# Variants of a minibinder against Kosakonia biofilm formation regulator BssR

Target, BssR: MTADELARRLVMKLMTARTDLAAYIQMRKAKGYMSVNENDRLREMFFALALEIRDKSERLQEIQDRDTRSAMYSAEEALSSAAVSLMSGRRDCANFISVNVDKLELSLNILDYSIQYLNEHSPLAEA

Starting binder: PEELVRRFRSFVRSNGYSEEDVESIEAQFRAEIEKAENAPEKGKKSLELQMLLYLVELRERALR

Computed backbone of the complex, before any changes:
């Protein structure tokens, strides 16, 4: 598998993670709290994807376009930051948590910007 | 474990969290350490803890 093919697979996973993060933020704003189980699921997904990108970093360095590499690493940092942010917040009882939305929104904005570049401007989009 | 928690707290503070958030994140980190020490399915929780420890190491290497 080429470095470009690997990166395109990772972009698909980034798009899924972005969708889930946006939905979580929207629900958190509407309800004021979220279930611990949903928080755990999201945190695990974000850490797993961030680790995958880190594990593949030598392969990603083979990508010629510097801005593509930068977008991938910015997305990884946004995922890691979002995962840590999901650990913030007051646990009102065993089953519910009220996380810090501001940092999650910052992570979402970075993730959106990175994905937009990867989908619209990167040579990866040319397949 | 107390040295590890101290290093993790320093990492969290460096990322601009409020003191209330630092306390909450630290409490969850301590809980993950305890779960890892007591859990038969260490691999899954080991992954999250492994990534958190990696972030701490990464920041510390950047600071020199």
């Amino acid at each position: 598998m080429t470095a470009d093919e690997l990166a395109r697979r990772l972009v698909m996973k980034l798009m899924t993670a972005r969708t889930d993060l946006a939905a979580y933020i929207q629900m958190r704003k509407a309800k004021g709290y979220m279930s611990v189980n949903e928080n755990d699921r999201l945190r695990e997904m974000f850490f797993a994807l961030a680790l995958e990108i880190r594990d593949k970093s030598e392969r990603l360095q083979e990508i010629q376009d510097r801005d593509t590499r930068s977008a991938m690493y910015s997305a990884e940092e946004a995922l890691s930051s979002a995962a840590v942010s999901l650990m913030s917040g007051r646990r009102d009882c065993a089953n519910f948590i009220s996380v810090n939305v501001d940092k999650l929104e910052l992570s979402l904005n970075i993730l959106d910007y990175s994905i937009q570049y990867l989908n619209e401007h990167s040579p990866l989009a040319e397949a | 474990p107390e040295e590890l928690v101290r290093r993790f707290r320093s990492f969290v503070r460096s990322n601009g969290y409020s003191e209330e958030d630092v306390e909450s994140i630290e409490a969850q980190f301590r809980a993950e350490i305890e779960k890892a020490e007591n859990a038969p399915e260490k691999g899954k929780k080991s992954l999250e803890l492994q990534m958190l420890l990696y972030l701490v190491e990464l920041r510390e290497r950047a600071l020199r």

Every structure and binding outcome here comes from computation, not experiment.

## Gln28Asp

What happens when aspartate replaces Gln28 in the binder's second helix?

Prediction: Modelled affinity is lower than for the starting design. Gln28 rests against target Met87, whereas the candidate has no reliable bound pose. Aspartate, shorter and charged, probably suits that nonpolar neighbour less well.

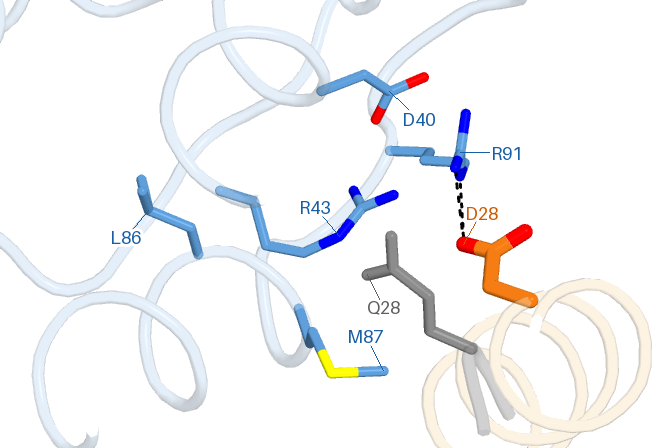
Gln28Asp, with the old side chain gray, the new one orange, and target residues including Arg43 and Met87 blue. Here and below, any dashes link polar atoms that lie close in one sampled model; only those that persist from model to model count as bonds in the text.

## Phe8Tyr and Gln28Arg

How does arginine fare at position 28, paired with tyrosine at position 8 in the first helix?

Prediction: The computed effect is strongly negative. Binder Phe8 only grazes target Met87, beside Gln28, and the candidate cannot be placed with confidence. Extra polarity near the methionine may be responsible, but neither replacement can be blamed individually.

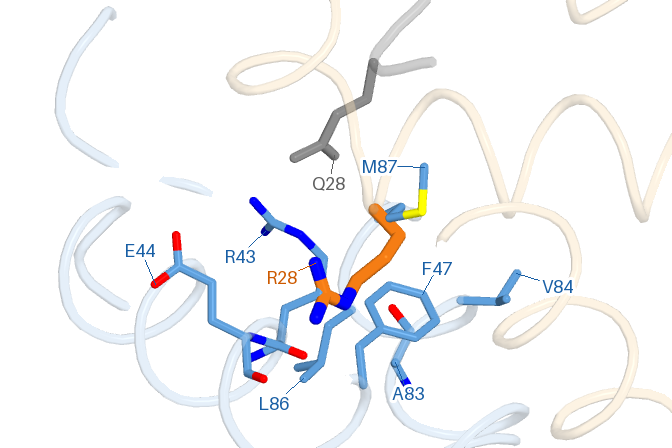
Gln28Arg, overlaid on the earlier design's pose, with target residues including Arg43, Phe47 and Met87.

## Leu58Asp

What does a negative charge do in place of Leu58, in the binder's third helix?

Prediction: Expected affinity is much higher, and this candidate becomes the running best. Leucine had no consistent partner, but aspartate forms a salt bridge with target Arg54, the likely source of the gain. One helical turn away, binder Tyr54 also picks up contact with target Leu51.

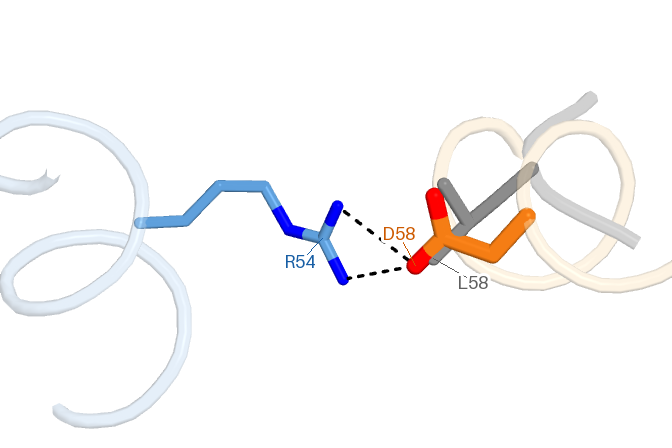
Leu58Asp with target Arg54.

## Tyr17Gln

What follows when glutamine replaces Tyr17, in the loop between the binder's first two helices?

Prediction: This replacement has a large negative predicted effect. Tyrosine lies against target Val84, Ser85, Ser88 and Lys103 and hydrogen-bonds to Ser85, including its backbone. Glutamine retains only hydrogen bonding to the Ser85 side chain, suggesting that the ring's broad surface matters. Binder Ser24 also loses its hydrogen bond to target Gly89.

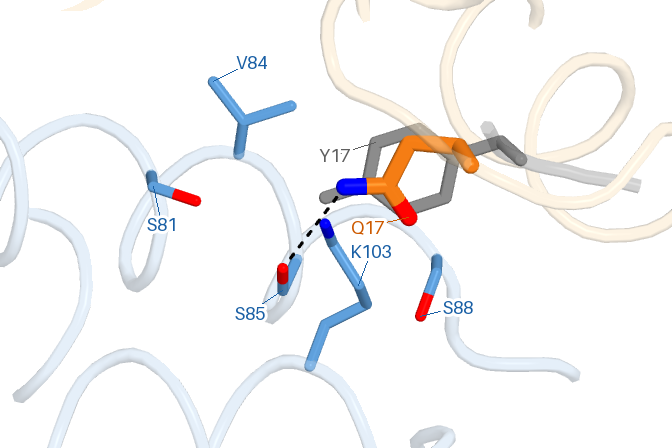
Tyr17Gln with target Ser81, Val84, Ser85, Ser88 and Lys103.

## Glu48Arg

How does reversing the charge of Glu48, in the binder's third helix, affect binding?

Prediction: Computed affinity is far lower. Glu48 makes a salt bridge with target Arg43 and leans on target Phe47. With arginine, no dependable pose emerges, plausibly because attraction to Arg43 turns into repulsion.

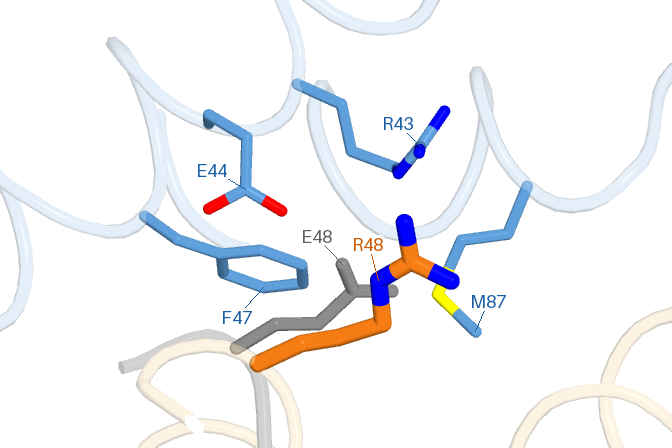
Glu48Arg with target Arg43, Glu44, Phe47 and Met87.

## Asn15Gln and Asp21Glu

What if binder Asn15, in the first helix, and Asp21, in the second, each grow by one carbon?

Prediction: The modelled effect is positive, and both replacements join Leu58Asp in the running best. Position 15 keeps its backbone hydrogen bond to target Lys103. Glu21 still touches target Ser88 and now also reaches and hydrogen-bonds to Asn100, although binder Ser24 loses its hydrogen bonds to the target backbone at Met87 and Gly89. Glutamate's reach may explain the gain, but neither replacement is tested alone.

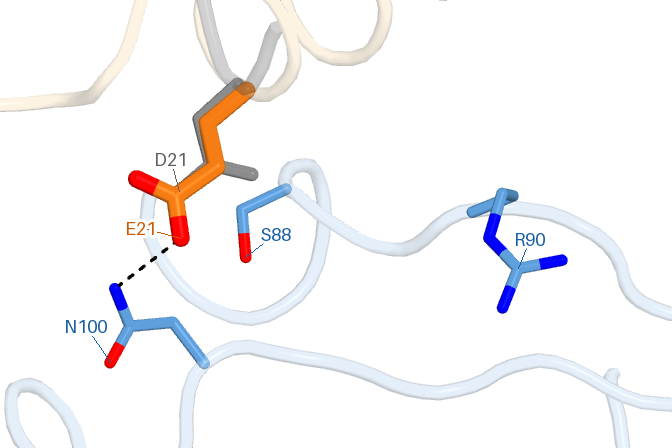
Asp21Glu with target Ser88, Arg90 and Asn100.

## Gln50Phe

How does an aromatic ring fare in place of Gln50, in the binder's third helix?

Prediction: The candidate has much lower predicted affinity. Glutamine touches target Leu51, whereas phenylalanine meets target Phe47 and the binder shifts. New contacts form, including binder Leu53 with target Arg54, but others go, including binder Leu47 with target Leu51. Accommodating the ring seems to compromise the wider fit.

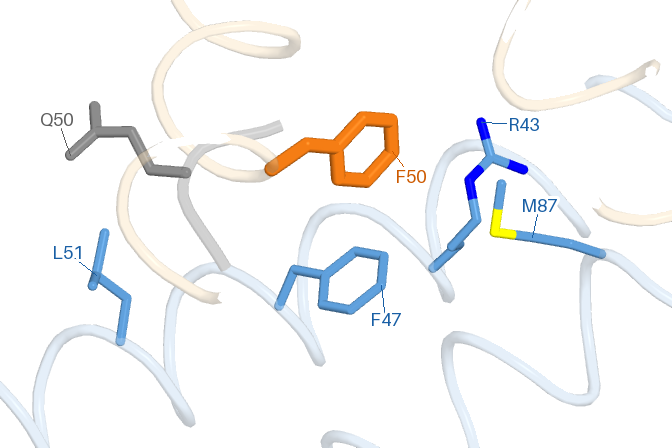
Gln50Phe with target Arg43, Phe47, Leu51 and Met87.

## Ile25Ser and Leu52Arg

What happens when Ile25 and Leu52, in the binder's second and third helices, become serine and arginine?

Prediction: Together they have a strongly negative computed effect. Ile25 nestles against target Val84, Met87 and Ser88, and Leu52 against target Phe47 and Met87. The candidate's placement is uncertain. A small polar residue and a charged one probably cover this largely hydrophobic patch poorly, though their separate effects are unknown.

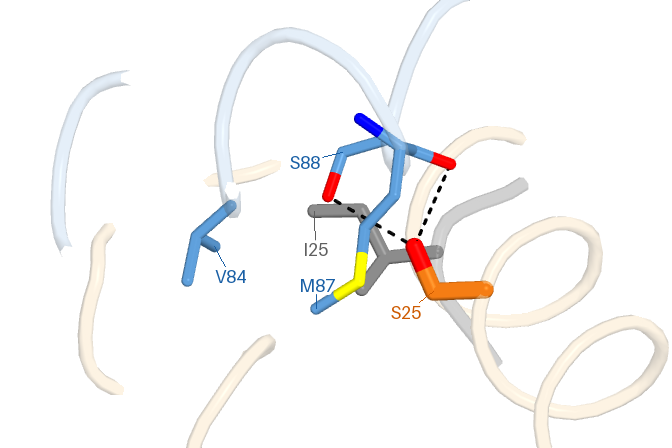
Ile25Ser with target Val84, Met87 and Ser88.

## Glu20Met and Ile25Glu

What comes of putting methionine at position 20 and glutamate at position 25, both in the binder's second helix?

Prediction: Modelled affinity is far lower. In the running best, Glu20 merely brushes target Arg90, while Ile25 sits on the hydrophobic patch. The candidate yields no trustworthy pose. Burying a charge at position 25 is a plausible cause, but Glu20Met may contribute.

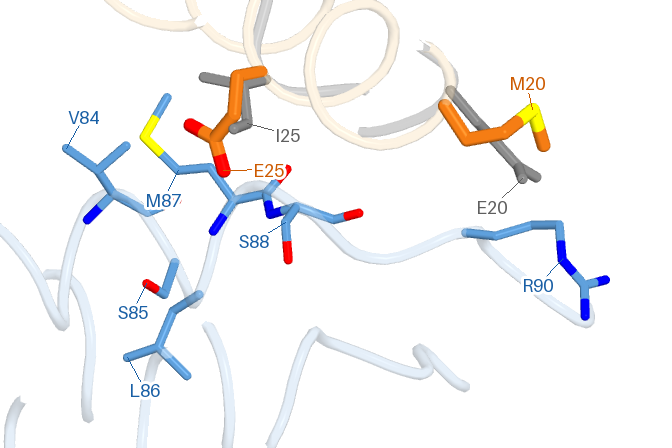
Ile25Glu and Glu20Met, overlaid on the earlier design's pose, with target residues including Val84, Met87 and Arg90.

## Gln15Asp

How does aspartate compare with Gln15 in the binder's first helix?

Prediction: Its expected effect is large and negative. The backbone hydrogen bond to target Lys103 persists, binder Glu20 gains contact with target Arg90, and binder Ser24 regains its hydrogen bond to target Gly89. These contacts do not explain the loss.

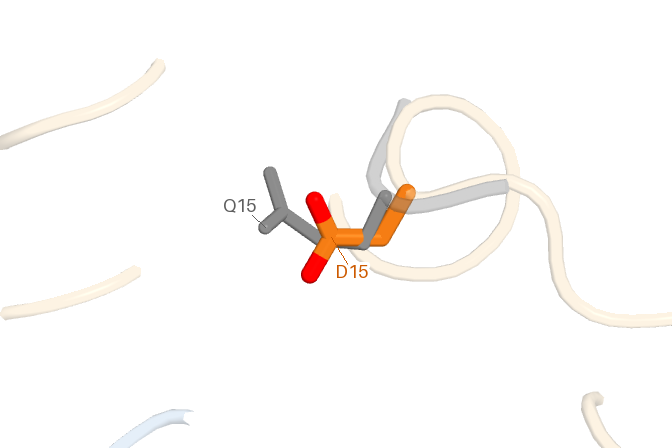
Close-up of Gln15Asp.

## Gln15Tyr

What does tyrosine do at the same position?

Prediction: Computed affinity is lower than for the running best. Tyrosine keeps the backbone hydrogen bond to target Lys103 and adds packing against target Ser81 and Val84. The cause of the decline is unclear, but touching more of the target is no guarantee of improvement.

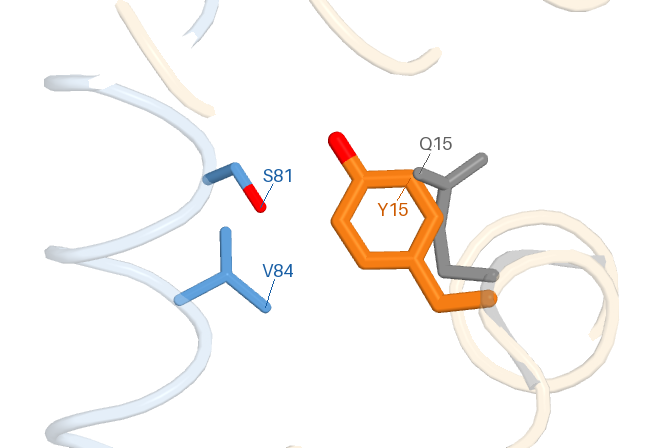
Gln15Tyr with target Ser81 and Val84.

## Tyr17Gln and Tyr54Asp

What if the binder's loop Tyr17 becomes glutamine while Tyr54, in the third helix, becomes aspartate?

Prediction: The pair gives much lower predicted affinity. Of the loop tyrosine's target partners, Gln17 keeps only Lys103. Asp54 scarcely reaches target Leu51 and Arg54, where the ring had rested. Lost aromatic packing is the likely cause, but Tyr17Gln alone was already very costly, so the share due to Tyr54Asp is unknown.

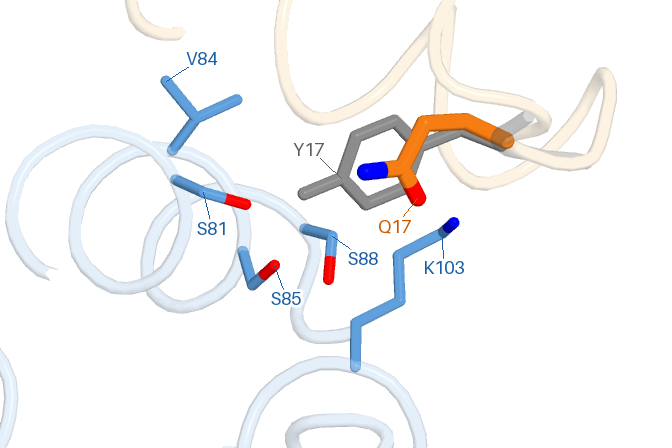
Tyr17Gln with target residues including Val84, Ser85 and Lys103.

## Tyr17Asp

How does the binder respond to aspartate in place of its loop tyrosine?

Prediction: The modelled effect is sharply negative. Aspartate forms a salt bridge with target Lys103 but gives up tyrosine's packing and its hydrogen bonds to target Ser85. Binder Ile25 also loses contact with target Val84. The charge pair apparently cannot make up for the ring and its hydroxyl.

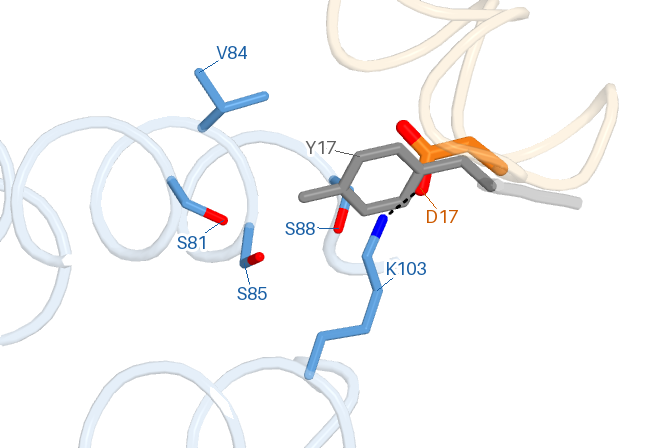
Tyr17Asp with target Ser81, Val84, Ser85, Ser88 and Lys103.

## Phe8Glu

What happens when glutamate replaces Phe8 in the binder's first helix?

Prediction: Expected affinity is much lower. Phe8 makes only glancing contact with target Met87, yet the candidate has no reliable pose. Interface contacts hardly account for this; the ring may instead support the binder's own hydrophobic core.

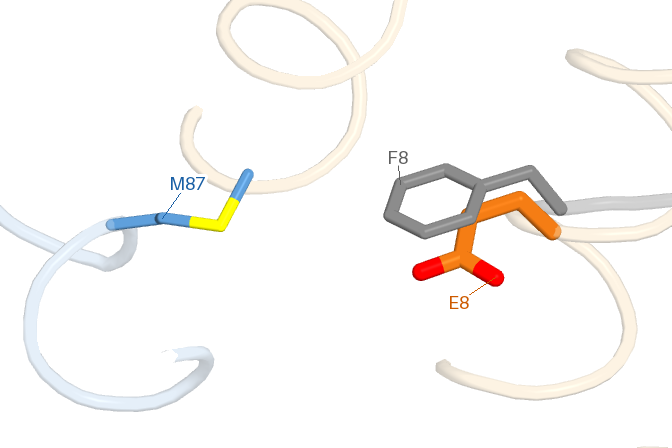
Phe8Glu, overlaid on the earlier design's pose, with target Met87.

## Ser24Ile

How does a branched hydrophobic side chain compare with Ser24 in the binder's second helix?

Prediction: Computed affinity is essentially unchanged, and the running best keeps serine. Isoleucine extends this position's contact from target Ser88 to Gly89 and Arg90. However, binder Glu21 and Ile25 lose their packing against target Asn100 and Val84, respectively, so gains and losses may cancel.

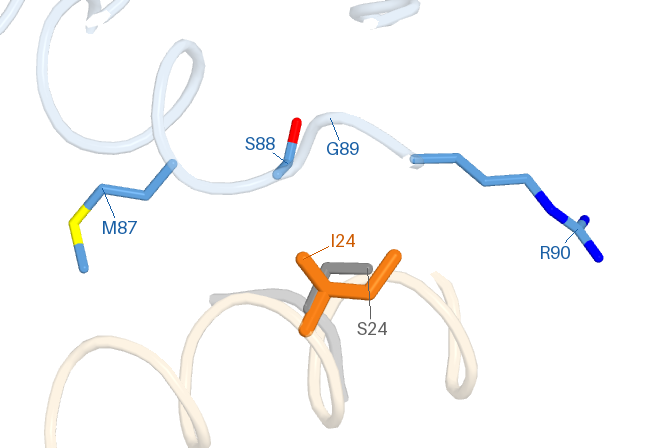
Ser24Ile with target Met87, Ser88, Gly89 and Arg90.

## Leu47Pro

What does proline do in place of Leu47 in the binder's third helix?

Prediction: The replacement has a positive modelled effect and enters the running best. Like leucine, proline rests on target Ala48 and Leu51. Neighbouring binder Glu48 now lies against target Arg43 and is no longer close to the like-charged target Glu44, while binder Ser24 gains contact with target Gly89. Proline often disrupts helices, but here its rigidity may position Glu48 more favourably.

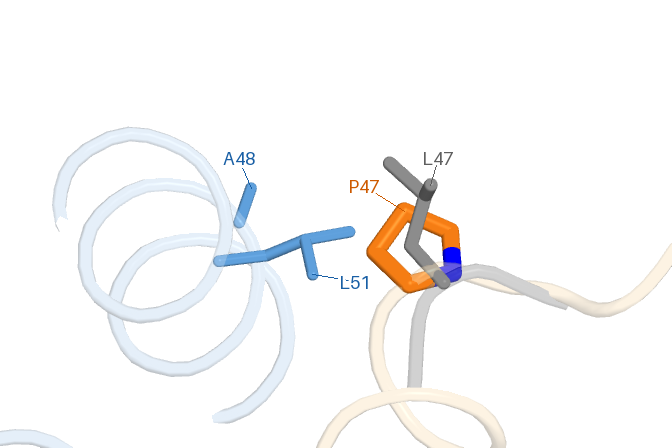
Leu47Pro with target Ala48 and Leu51.

## Asn15Gln, Asp21Glu, Leu47Pro and Leu58Asp together

The best design overall carries these four replacements. Its predicted affinity is much higher than the starting binder's, and its interface is modelled with confidence.

Final binder: PEELVRRFRSFVRSQGYSEEEVESIEAQFRAEIEKAENAPEKGKKSPELQMLLYLVEDRERALR

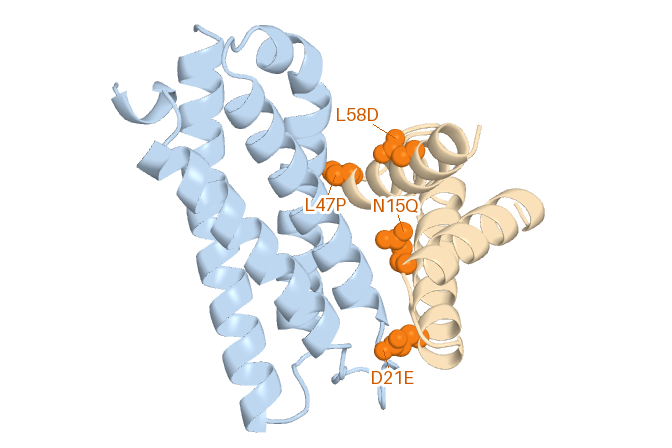
The whole final complex, with the target pale blue, the binder pale orange and side chains that differ from the start as orange spheres.

## What BssR wants from a binder

The predictions favour a hydrophobic centre, with binder Ile25, Pro47, Met51 and Leu52 covering the target surface around Phe47, Leu51, Val84 and Met87. Binder Tyr17 supplies both aromatic packing and hydrogen bonds at target Ser85, and Tyr54 lies over target Leu51 and Arg54.

Around that centre, they favour acidic side chains that reach a partner: binder Glu48 with target Arg43, Asp58 with target Arg54 and, less certainly, Glu21 with target Asn100. Binder Glu20 also pairs with target Arg90 in the final model. Among the residues tried, the best design has phenylalanine at position 8 and glutamine at 15, 28 and 50, while position 24 accepts serine or isoleucine.

The predictions argue against placing charges on the hydrophobic patch, reversing the charge at binder position 48, removing the rings at 8 or 17, adding rings at 15 or 50, and using aspartate at 15 or 28.